# Side-chain swaps in a minibinder against a ClpS domain protein

The target was an adaptor protein ClpS core domain-containing protein from Bacteroidota.

Target sequence: MSTKEKVLEEVLLEEAASFNNEIVLYNDDVNTFDHVIDTLIRVCRHTPEQAEQCSLIVHYNGKCTVKTGEYSELKPQCTQLLEAGLSAEIV

Starting minibinder: NDENLSREEKVELAAQLFLNLIRAQGLKEAIEKAEKKGKKEISIYERIFNEGEGIVKELEKHKDLFPFVFEEGMEILNEIRSKVKSIIAKIRSQ

Predicted complex (target, then binder):
Amino acid sequence: MSTKEKVLEEVLLEEAASFNNEIVLYNDDVNTFDHVIDTLIRVCRHTPEQAEQCSLIVHYNGKCTVKTGEYSELKPQCTQLLEAGLSAEIV
Amino acid sequence: NDENLSREEKVELAAQLFLNLIRAQGLKEAIEKAEKKGKKEISIYERIFNEGEGIVKELEKHKDLFPFVFEEGMEILNEIRSKVKSIIAKIRSQ
């Protein structure tokens, strides 16, 4: 790995991290896998693979980060997750 | 073509790949919690393995621009691979 590649990557990651709020989805016993998956695709713009991955992590680990970004972008998404009956918060 | 992305597109890609690292760590923790709870359904561990392989493919697509993320992710995913295979072998031997 060259020094130039490390510097560029670090700069890009640092800029991305400046928008480092996270929406965290928590496990619940009410919602089906299909509902969670469909909601994540619709609200957080997950691919089907990303949504299935996240629902699996939530089920077995108890929580999963579903989106990162600026608070102003995450707030409406988190609200929509809550309105769909999911347990979510911004951290 | 990652080299053809604008700077803004590269930052967005970095955010997506960072999320993949978080997901890889989440899969590793899911294995550990499932094992602690005594889960013996092989399908649970096979699903986690398959999700981990999906993350490998995504990280590998971008390893030229993000080699550090790729290396960090591969460490986590190799632990997942090893742990899942060990757990499944133990279950099958019973």
């Amino acid at each position: 790995m060259s020094t130039k590649e490390k510097v560029l990557e670090e700069v890009l990651l640092e800029e991305a991290a400046s928008f480092n709020n996270e929406i965290v989805l928590y496990n619940d016993d009410v919602n089906t896998f299909d509902h969670v998956i469909d909601t994540l695709i619709r609200v957080c713009r997950h691919t089907p693979e990303q949504a299935e991955q996240c629902s699996l992590i939530v089920h077995y680990n108890g929580k999963c980060t579903v989106k990162t970004g600026e608070y102003s972008e995450l707030k409406p998404q988190c609200t929509q997750l809550l309105e769909a009956g999911l347990s979510a918060e911004i951290v | 073509n990652d080299e053809n992305l604008s700077r803004e597109e590269k930052v967005e890609l970095a955010a997506q790949l960072f999320l993949n690292l978080i997901r890889a760590q989440g899969l590793k923790e899911a294995i550990e919690k499932a094992e602690k709870k005594g889960k013996k359904e092989i399908s649970i561990y096979e699903r986690i393995f398959n999700e981990g392989e999906g993350i490998v493919k995504e990280l590998e697509k971008h390893k030229d621009l993000f080699p550090f993320v790729f290396e960090e992710g591969m460490e986590i995913l190799n632990e997942i691979r090893s742990k899942v295979k060990s757990i499944i072998a133990k279950i099958r031997s019973q």

All structures and effects on binding were computed, not measured, and reflect how a structure prediction model judged the interface.

## I44L/D64N

The first variant swapped Ile44 and Asp64 in binder helix 2. Neither had assignable contacts, because the starting design could not be placed reliably on the target. Predicted binding was weaker. The variant's placement was also uncertain, leaving no structural explanation, and the starting design remained the current lead.

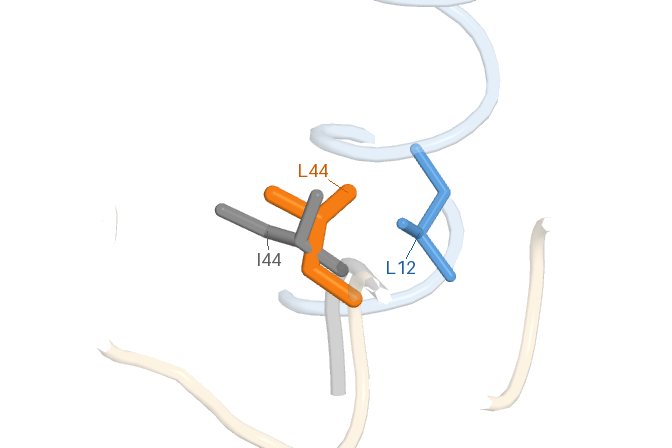
I44L near target Leu12, with the old side chain gray, the new one orange and the target blue. The close-ups each come from a single predicted structure, whose polar contacts are dashed; the text follows the consensus of the predictions, so the two can differ.

## R47V/E51N

These swaps removed the opposite charges of binder Arg47 and Glu51, a turn apart in helix 2 and without known target partners. The modelled interaction got weaker. No dependable binding geometry emerged to show why.

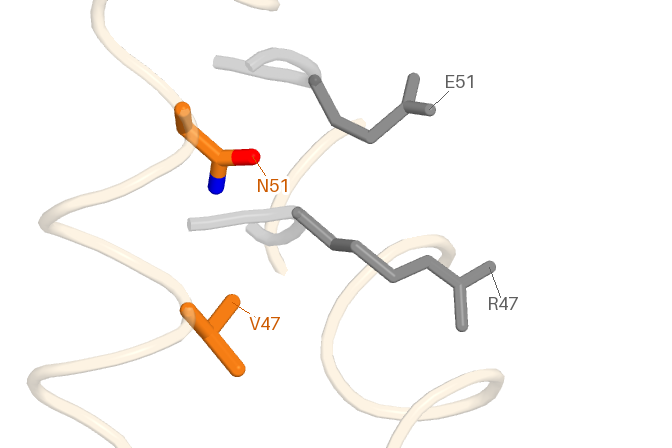
R47V and E51N, with no target residue near enough to draw.

## E51S/L65E/P67K

Binder Glu51 and Leu65 in helix 2 changed together with Pro67 in helix 3, all with their contacts still undefined. The result was weaker predicted binding, and the complex stayed too uncertain to interpret.

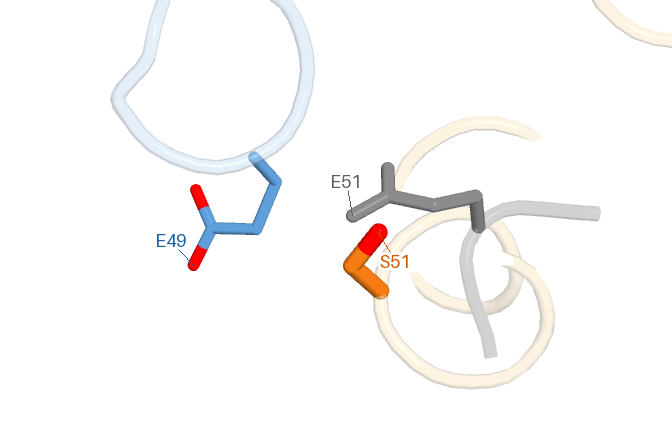
E51S, shown with target Glu49.

## G26L/P67N

Binder Gly26 in helix 1 received a bulky hydrophobic side chain, while Pro67 became a more flexible asparagine. Neither had an established partner. Predicted binding fell below that of the current lead, with no trustworthy contacts to suggest a cause.

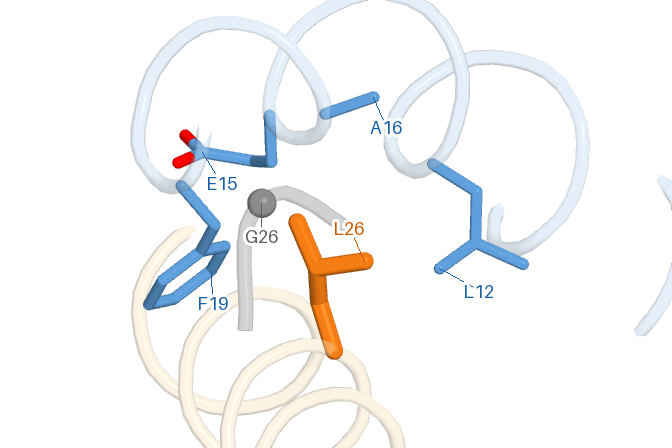
G26L, shown with target Leu12, Glu15, Ala16 and Phe19.

## E29A/I44Y/F68N

Each binder helix took a swap, at Glu29, Ile44 and Phe68, whose target neighbours were unknown. The modelled interaction weakened. The binder again lacked a settled position, so the effect could not be traced to any residue.

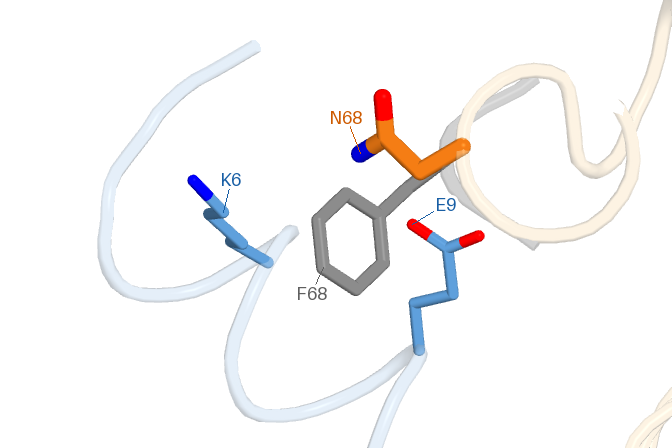
F68N near target Lys6 and Glu9.

## A15R/L65E

Charged side chains replaced binder Ala15 in helix 1 and Leu65 in helix 2, neither of which had defined contacts. Predicted binding was far stronger, and this variant became the current lead.

The binder now had a credible position on the target. Its Arg15 lay against target Ala16 and Phe19 and hydrogen-bonded to the Ala16 backbone, while its Glu65 only grazed target Glu5 and Glu9. Arginine combines a long stem for packing with a tip that donates hydrogen bonds, so it plausibly anchored helix 1. It was never tested without L65E, however, and both swaps were carried forward.

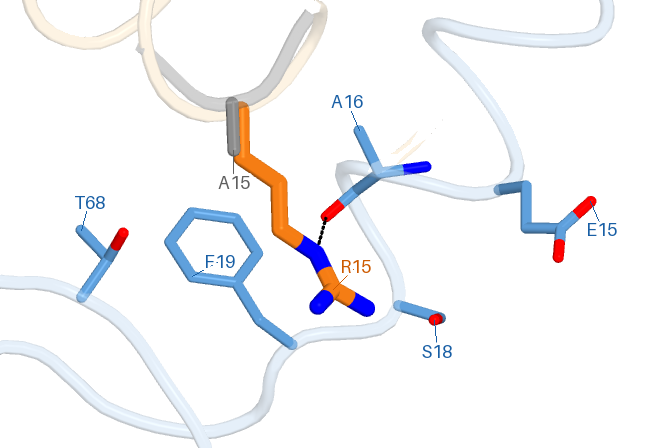
A15R among target Glu15, Ala16, Ser18, Phe19 and Thr68.

## A34S/I44A

Binder Ala34 in helix 1 and Ile44 in helix 2 both rested against target Tyr60. Making the first polar and the second small left the modelled interaction much weaker.

The new residues scarcely reached the tyrosine. Binder Lys39 picked up contact with it, and binder Arg23 exchanged packing on target Gln50 for a hydrogen bond to the target Val66 backbone. These adjustments probably could not replace the lost nonpolar cover over the ring.

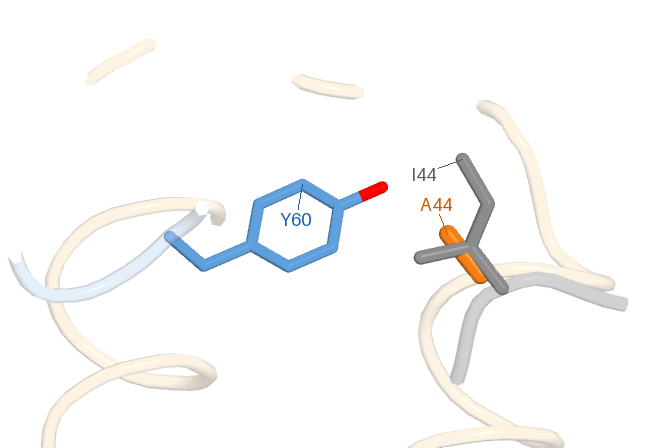
I44A beside target Tyr60.

## D2F/A34L/F68Q

Binder Asp2 lay in a loop with no lasting target contact, Ala34 touched target Tyr60, and Phe68 met target Glu9 through packing and a backbone hydrogen bond. With all three swapped, predicted binding was far weaker. The binder could no longer be placed with confidence, so the contacts did not reveal which swap was responsible.

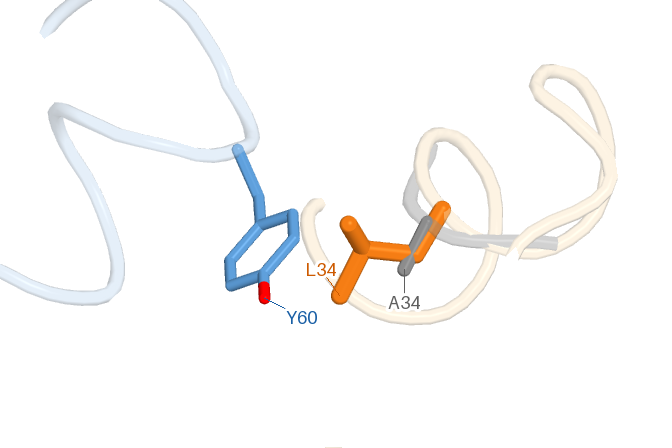
A34L beside target Tyr60.

## E12K/V69I

This variant reversed the charge of binder Glu12, which had no regular target partner, and enlarged Val69 in helix 3, which touched target Leu13 and hydrogen-bonded through its backbone to target Glu9. The modelled interaction became much weaker. The binding geometry turned uncertain, and the old contacts did not explain so large a loss.

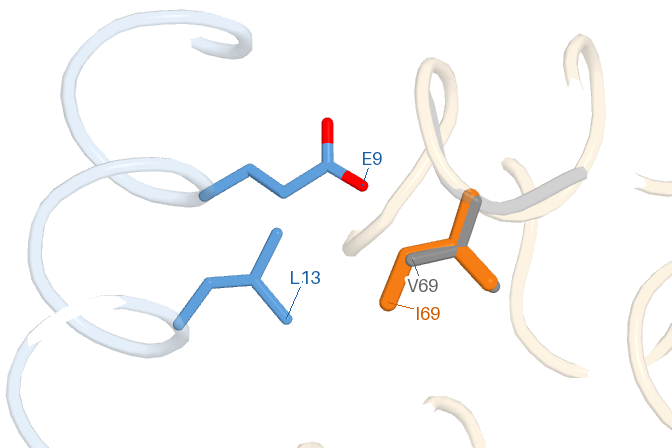
V69I with target Glu9 and Leu13.

## N20Q/E51I/V69I

Binder Asn20 in helix 1 had no persistent contact. Binder Glu51 hydrogen-bonded to target Gln53 and lay against Gln53 and Leu56, but sat near the like charge of target Glu52. Binder Val69 met target Glu9 and Leu13. Predicted binding was stronger, and all three swaps entered the current lead.

Binder Gln20, a methylene longer than asparagine, now hydrogen-bonded to target Gln53. Binder Ile51 packed against target Leu56 and Ile57, while Ile69 kept the valine's contacts. Binder Arg23 gained packing on target Cys64 and bonds to the Gln50 and Thr65 backbones, though it stopped packing on Gln50. Binder Ala34 left target Tyr60, and binder Arg47 lost its salt bridge to target Glu52.

A likely reading is that isoleucine removed a repulsion and matched a hydrophobic patch, while glutamine took over the polar contact. Their separate contributions were not tested.

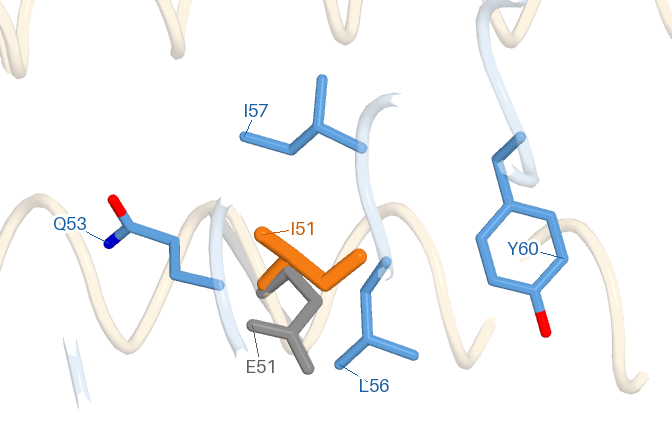
E51I with target Gln53, Leu56, Ile57 and Tyr60.

## A24S/K39D

Neither binder Ala24 in helix 1 nor Lys39 in the following loop consistently touched the target. Swapping them made predicted binding far weaker. The placement became unreliable, which direct contacts did not explain. A disturbance of the binder's own packing or charge balance was one possibility.

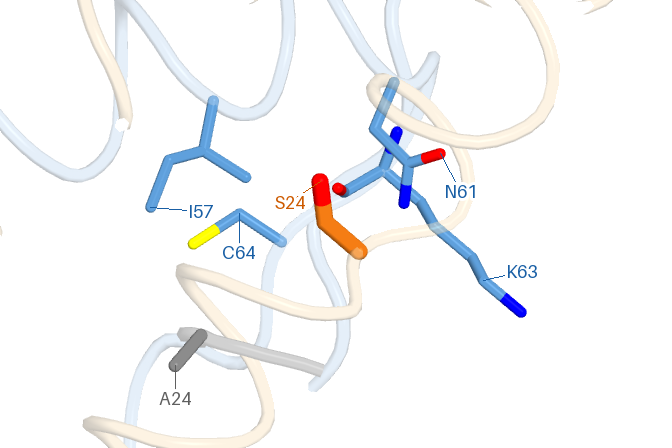
A24S with target Ile57, Asn61, Lys63 and Cys64.

## R23E/A30I

In helix 1, binder Arg23 hydrogen-bonded to target His46, Gln53 and the backbones of Gln50 and Thr65, while lying against Cys54, Ile57 and Cys64. Binder Ala30 touched target Tyr60 and Asn61, with a backbone hydrogen bond to the latter. The modelled interaction weakened sharply.

No reliable complex remained. Glutamate cannot donate hydrogen bonds to backbone carbonyls as arginine does, and isoleucine may have been too large for the alanine's space. Either could have caused the loss.

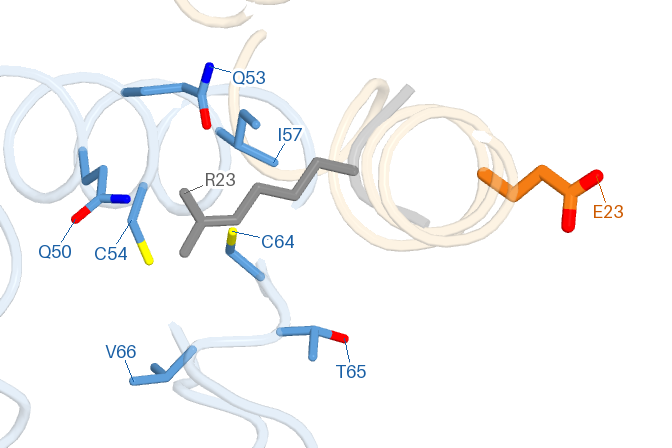
R23E among target Gln50, Gln53, Cys54, Ile57, Cys64 and Thr65.

## L19Y/Q20T/A30Q

Along binder helix 1, Leu19 covered target Thr65 and Val66, Gln20 bonded to target Gln53, and Ala30 sat against target Tyr60 and Asn61. Predicted binding was much weaker after these swaps. New contacts could not be assigned, but the larger tyrosine and glutamine may have crowded the interface, and threonine may have been too short to preserve the hydrogen bond.

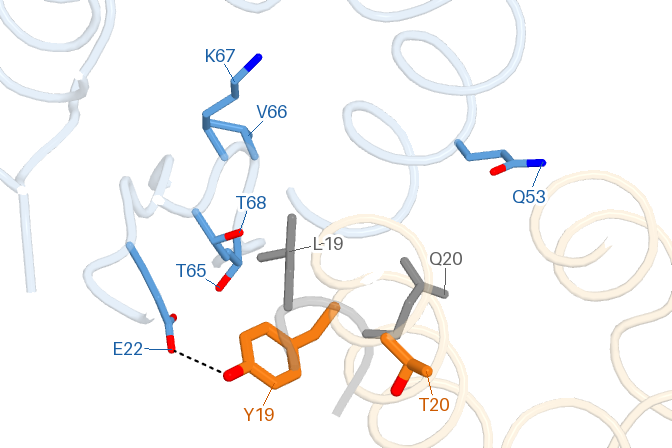
L19Y and Q20T with target Glu22, Gln53 and Thr65 through Thr68.

## V11K/E72A

Binder Val11 in helix 1 nestled against target Glu15 and Ala16, whereas binder Glu72 in helix 3 had no stable contact. The modelled interaction got far weaker.

Despite their opposite charges, binder Lys11 only brushed target Glu15. The binder shifted, its Lys10 and Pro67 parted from target Leu12 and Met1 respectively, and its Arg23 lost the bond to target Gln53. The compact valine had probably helped seat the helix, although an indirect effect of E72A remained possible.

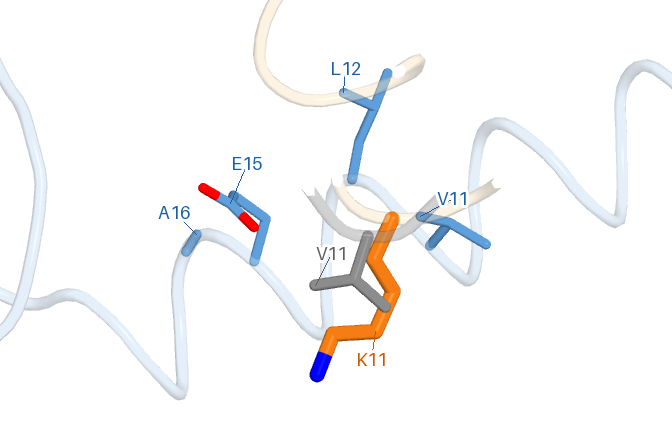
V11K near target Val11, Leu12, Glu15 and Ala16.

## R23L/F68K

This variant replaced binder Arg23, with its hydrogen-bond network, and Phe68, whose backbone bonded to target Glu9. It showed weaker predicted binding than the current lead.

Binder Leu23 packed against target Gln53, Cys54 and Ile57 but made no hydrogen bonds. Binder Lys68 kept the backbone bond, lay against target Glu9 and Glu10, and formed a salt bridge with Glu10. Binder Arg47 regained its bridge to target Glu52, while some packing on target Ile57, Tyr60 and Asn61 disappeared. The added charge pairs apparently did not offset these losses.

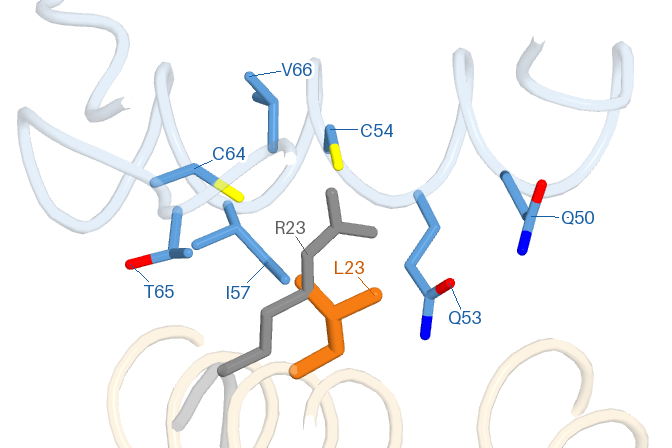
R23L among target Gln50, Gln53, Cys54, Ile57, Cys64 and Thr65.

## L19N/R23N

Asparagine replaced both binder Leu19, which covered target Thr65 and Val66, and binder Arg23, which linked that strand to the target helix bearing Gln53. A much weaker modelled interaction followed.

Both asparagines hydrogen-bonded to the target Thr65 backbone, but their packing shrank to target Thr65 and Ile57, and binder Gln20 lost its bond to target Gln53. Polarity alone seemed insufficient here without reach and nonpolar surface.

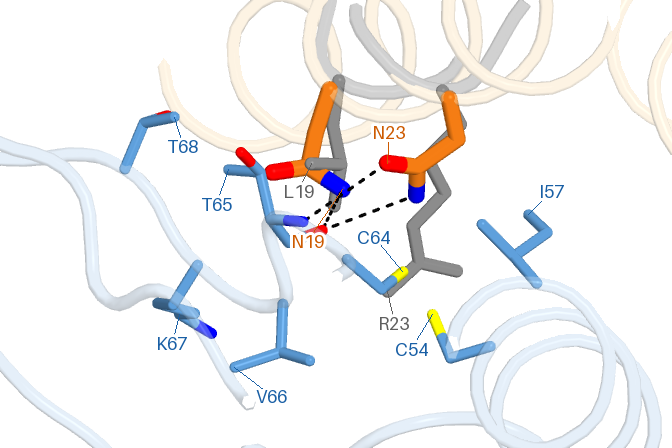
L19N and R23N with target Cys54, Ile57 and Cys64 through Thr68.

## A24S/A34L/F68Q

In the current lead, binder Ala24 and Ala34 had no sustained target contact, and the backbone of binder Phe68 bonded to target Glu9. Predicted binding came out far weaker.

Binder Leu34 reached target Tyr60 and binder Gln68 added packing on target Glu9, with further gains at target Gln53 and Leu56. However, binder Ala14, Gln20 and Ile48 lost their respective interactions with target Leu12, Gln53 and Tyr60. The swaps may have unsettled the overall fit, though none could be singled out.

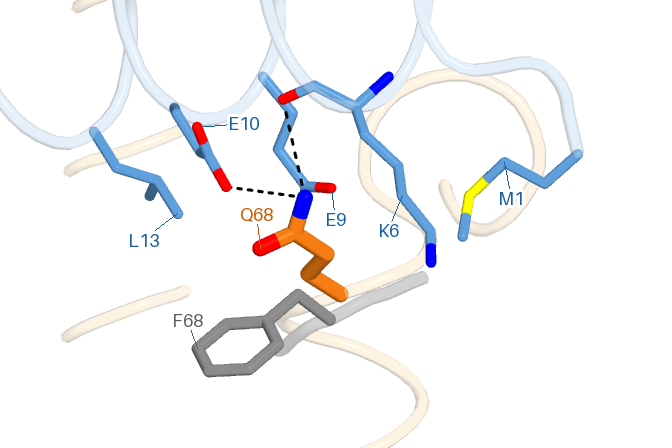
F68Q with target Met1, Lys6, Glu9, Glu10 and Leu13.

## E12K/F68Q

Binder Glu12 had no regular partner on the target, while binder Phe68 held target Glu9 through a backbone hydrogen bond. The modelled interaction got stronger, and both swaps joined the current lead.

Binder Gln68 kept that bond and also packed against target Glu9. Binder Lys12 made no lasting contact, but nearby Arg15 gained a salt bridge to target Glu73 and a hydrogen bond to the target Thr68 backbone. Removing a negative charge one turn away may have freed the arginine to face the target. Each swap had also appeared in variants with much weaker predicted binding, so the accompanying residues seemed to matter.

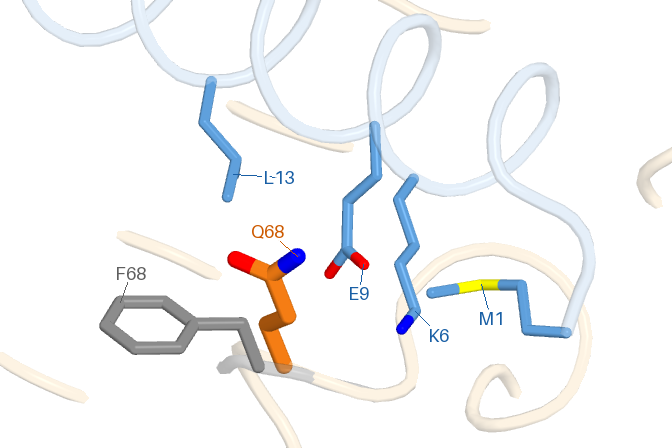
F68Q with target Met1, Lys6, Glu9 and Leu13.

## The resulting design

The E12K/F68Q variant was the best overall. It carried E12K/A15R/N20Q/E51I/L65E/F68Q/V69I relative to the start, with a confidently modelled interface and far stronger predicted binding.

Final sequence: NDENLSREEKVKLARQLFLQLIRAQGLKEAIEKAEKKGKKEISIYERIFNIGEGIVKELEKHKDEFPQIFEEGMEILNEIRSKVKSIIAKIRSQ

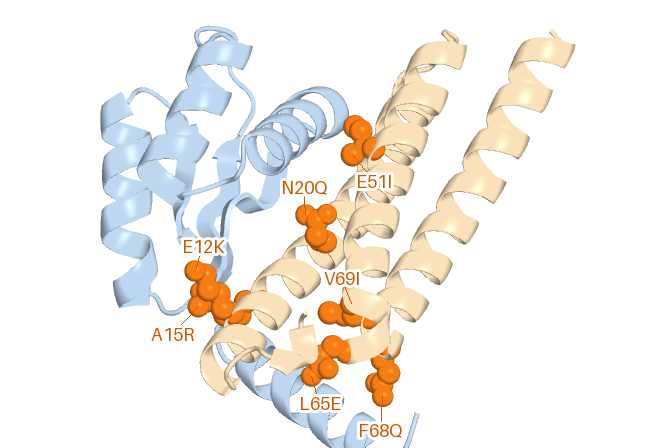
The whole complex, with the target pale blue, the binder pale orange and side chains that differ from the start as orange spheres.

## What this target wants from a binder

The predictions favored long hydrogen-bond donors along binder helix 1. Arg23 spanned the target's Gln50–Ile57 helical segment and Cys64–Val66 strand, Arg15 reached target Phe19, Thr68 and Glu73, and Gln20 met target Gln53.

They also favored fitted nonpolar side chains around these anchors: binder Val11 against target Glu15, Leu19 on the target strand, and Ile51 against target Leu56 and Ile57. A small Ala30 and the larger Ile44 and Ile48 of the binder covered target Tyr60. In binder helix 3, Gln68 and Ile69 held target Glu9 through their backbones, with the isoleucine resting on target Leu13.

The predictions disfavored variants that replaced binder Arg23 with glutamate, leucine or asparagine, enlarged Ala30, exchanged Leu19 for tyrosine or asparagine, trimmed Ile44 or put lysine at position 11. Those altering binder Ala24 or Ala34 also fared poorly. Because every swap came with others, these preferences applied most firmly to the combinations tested, in which extra contacts did not improve predicted binding when the central hydrogen bonds or the packing around target Tyr60 gave way substantially.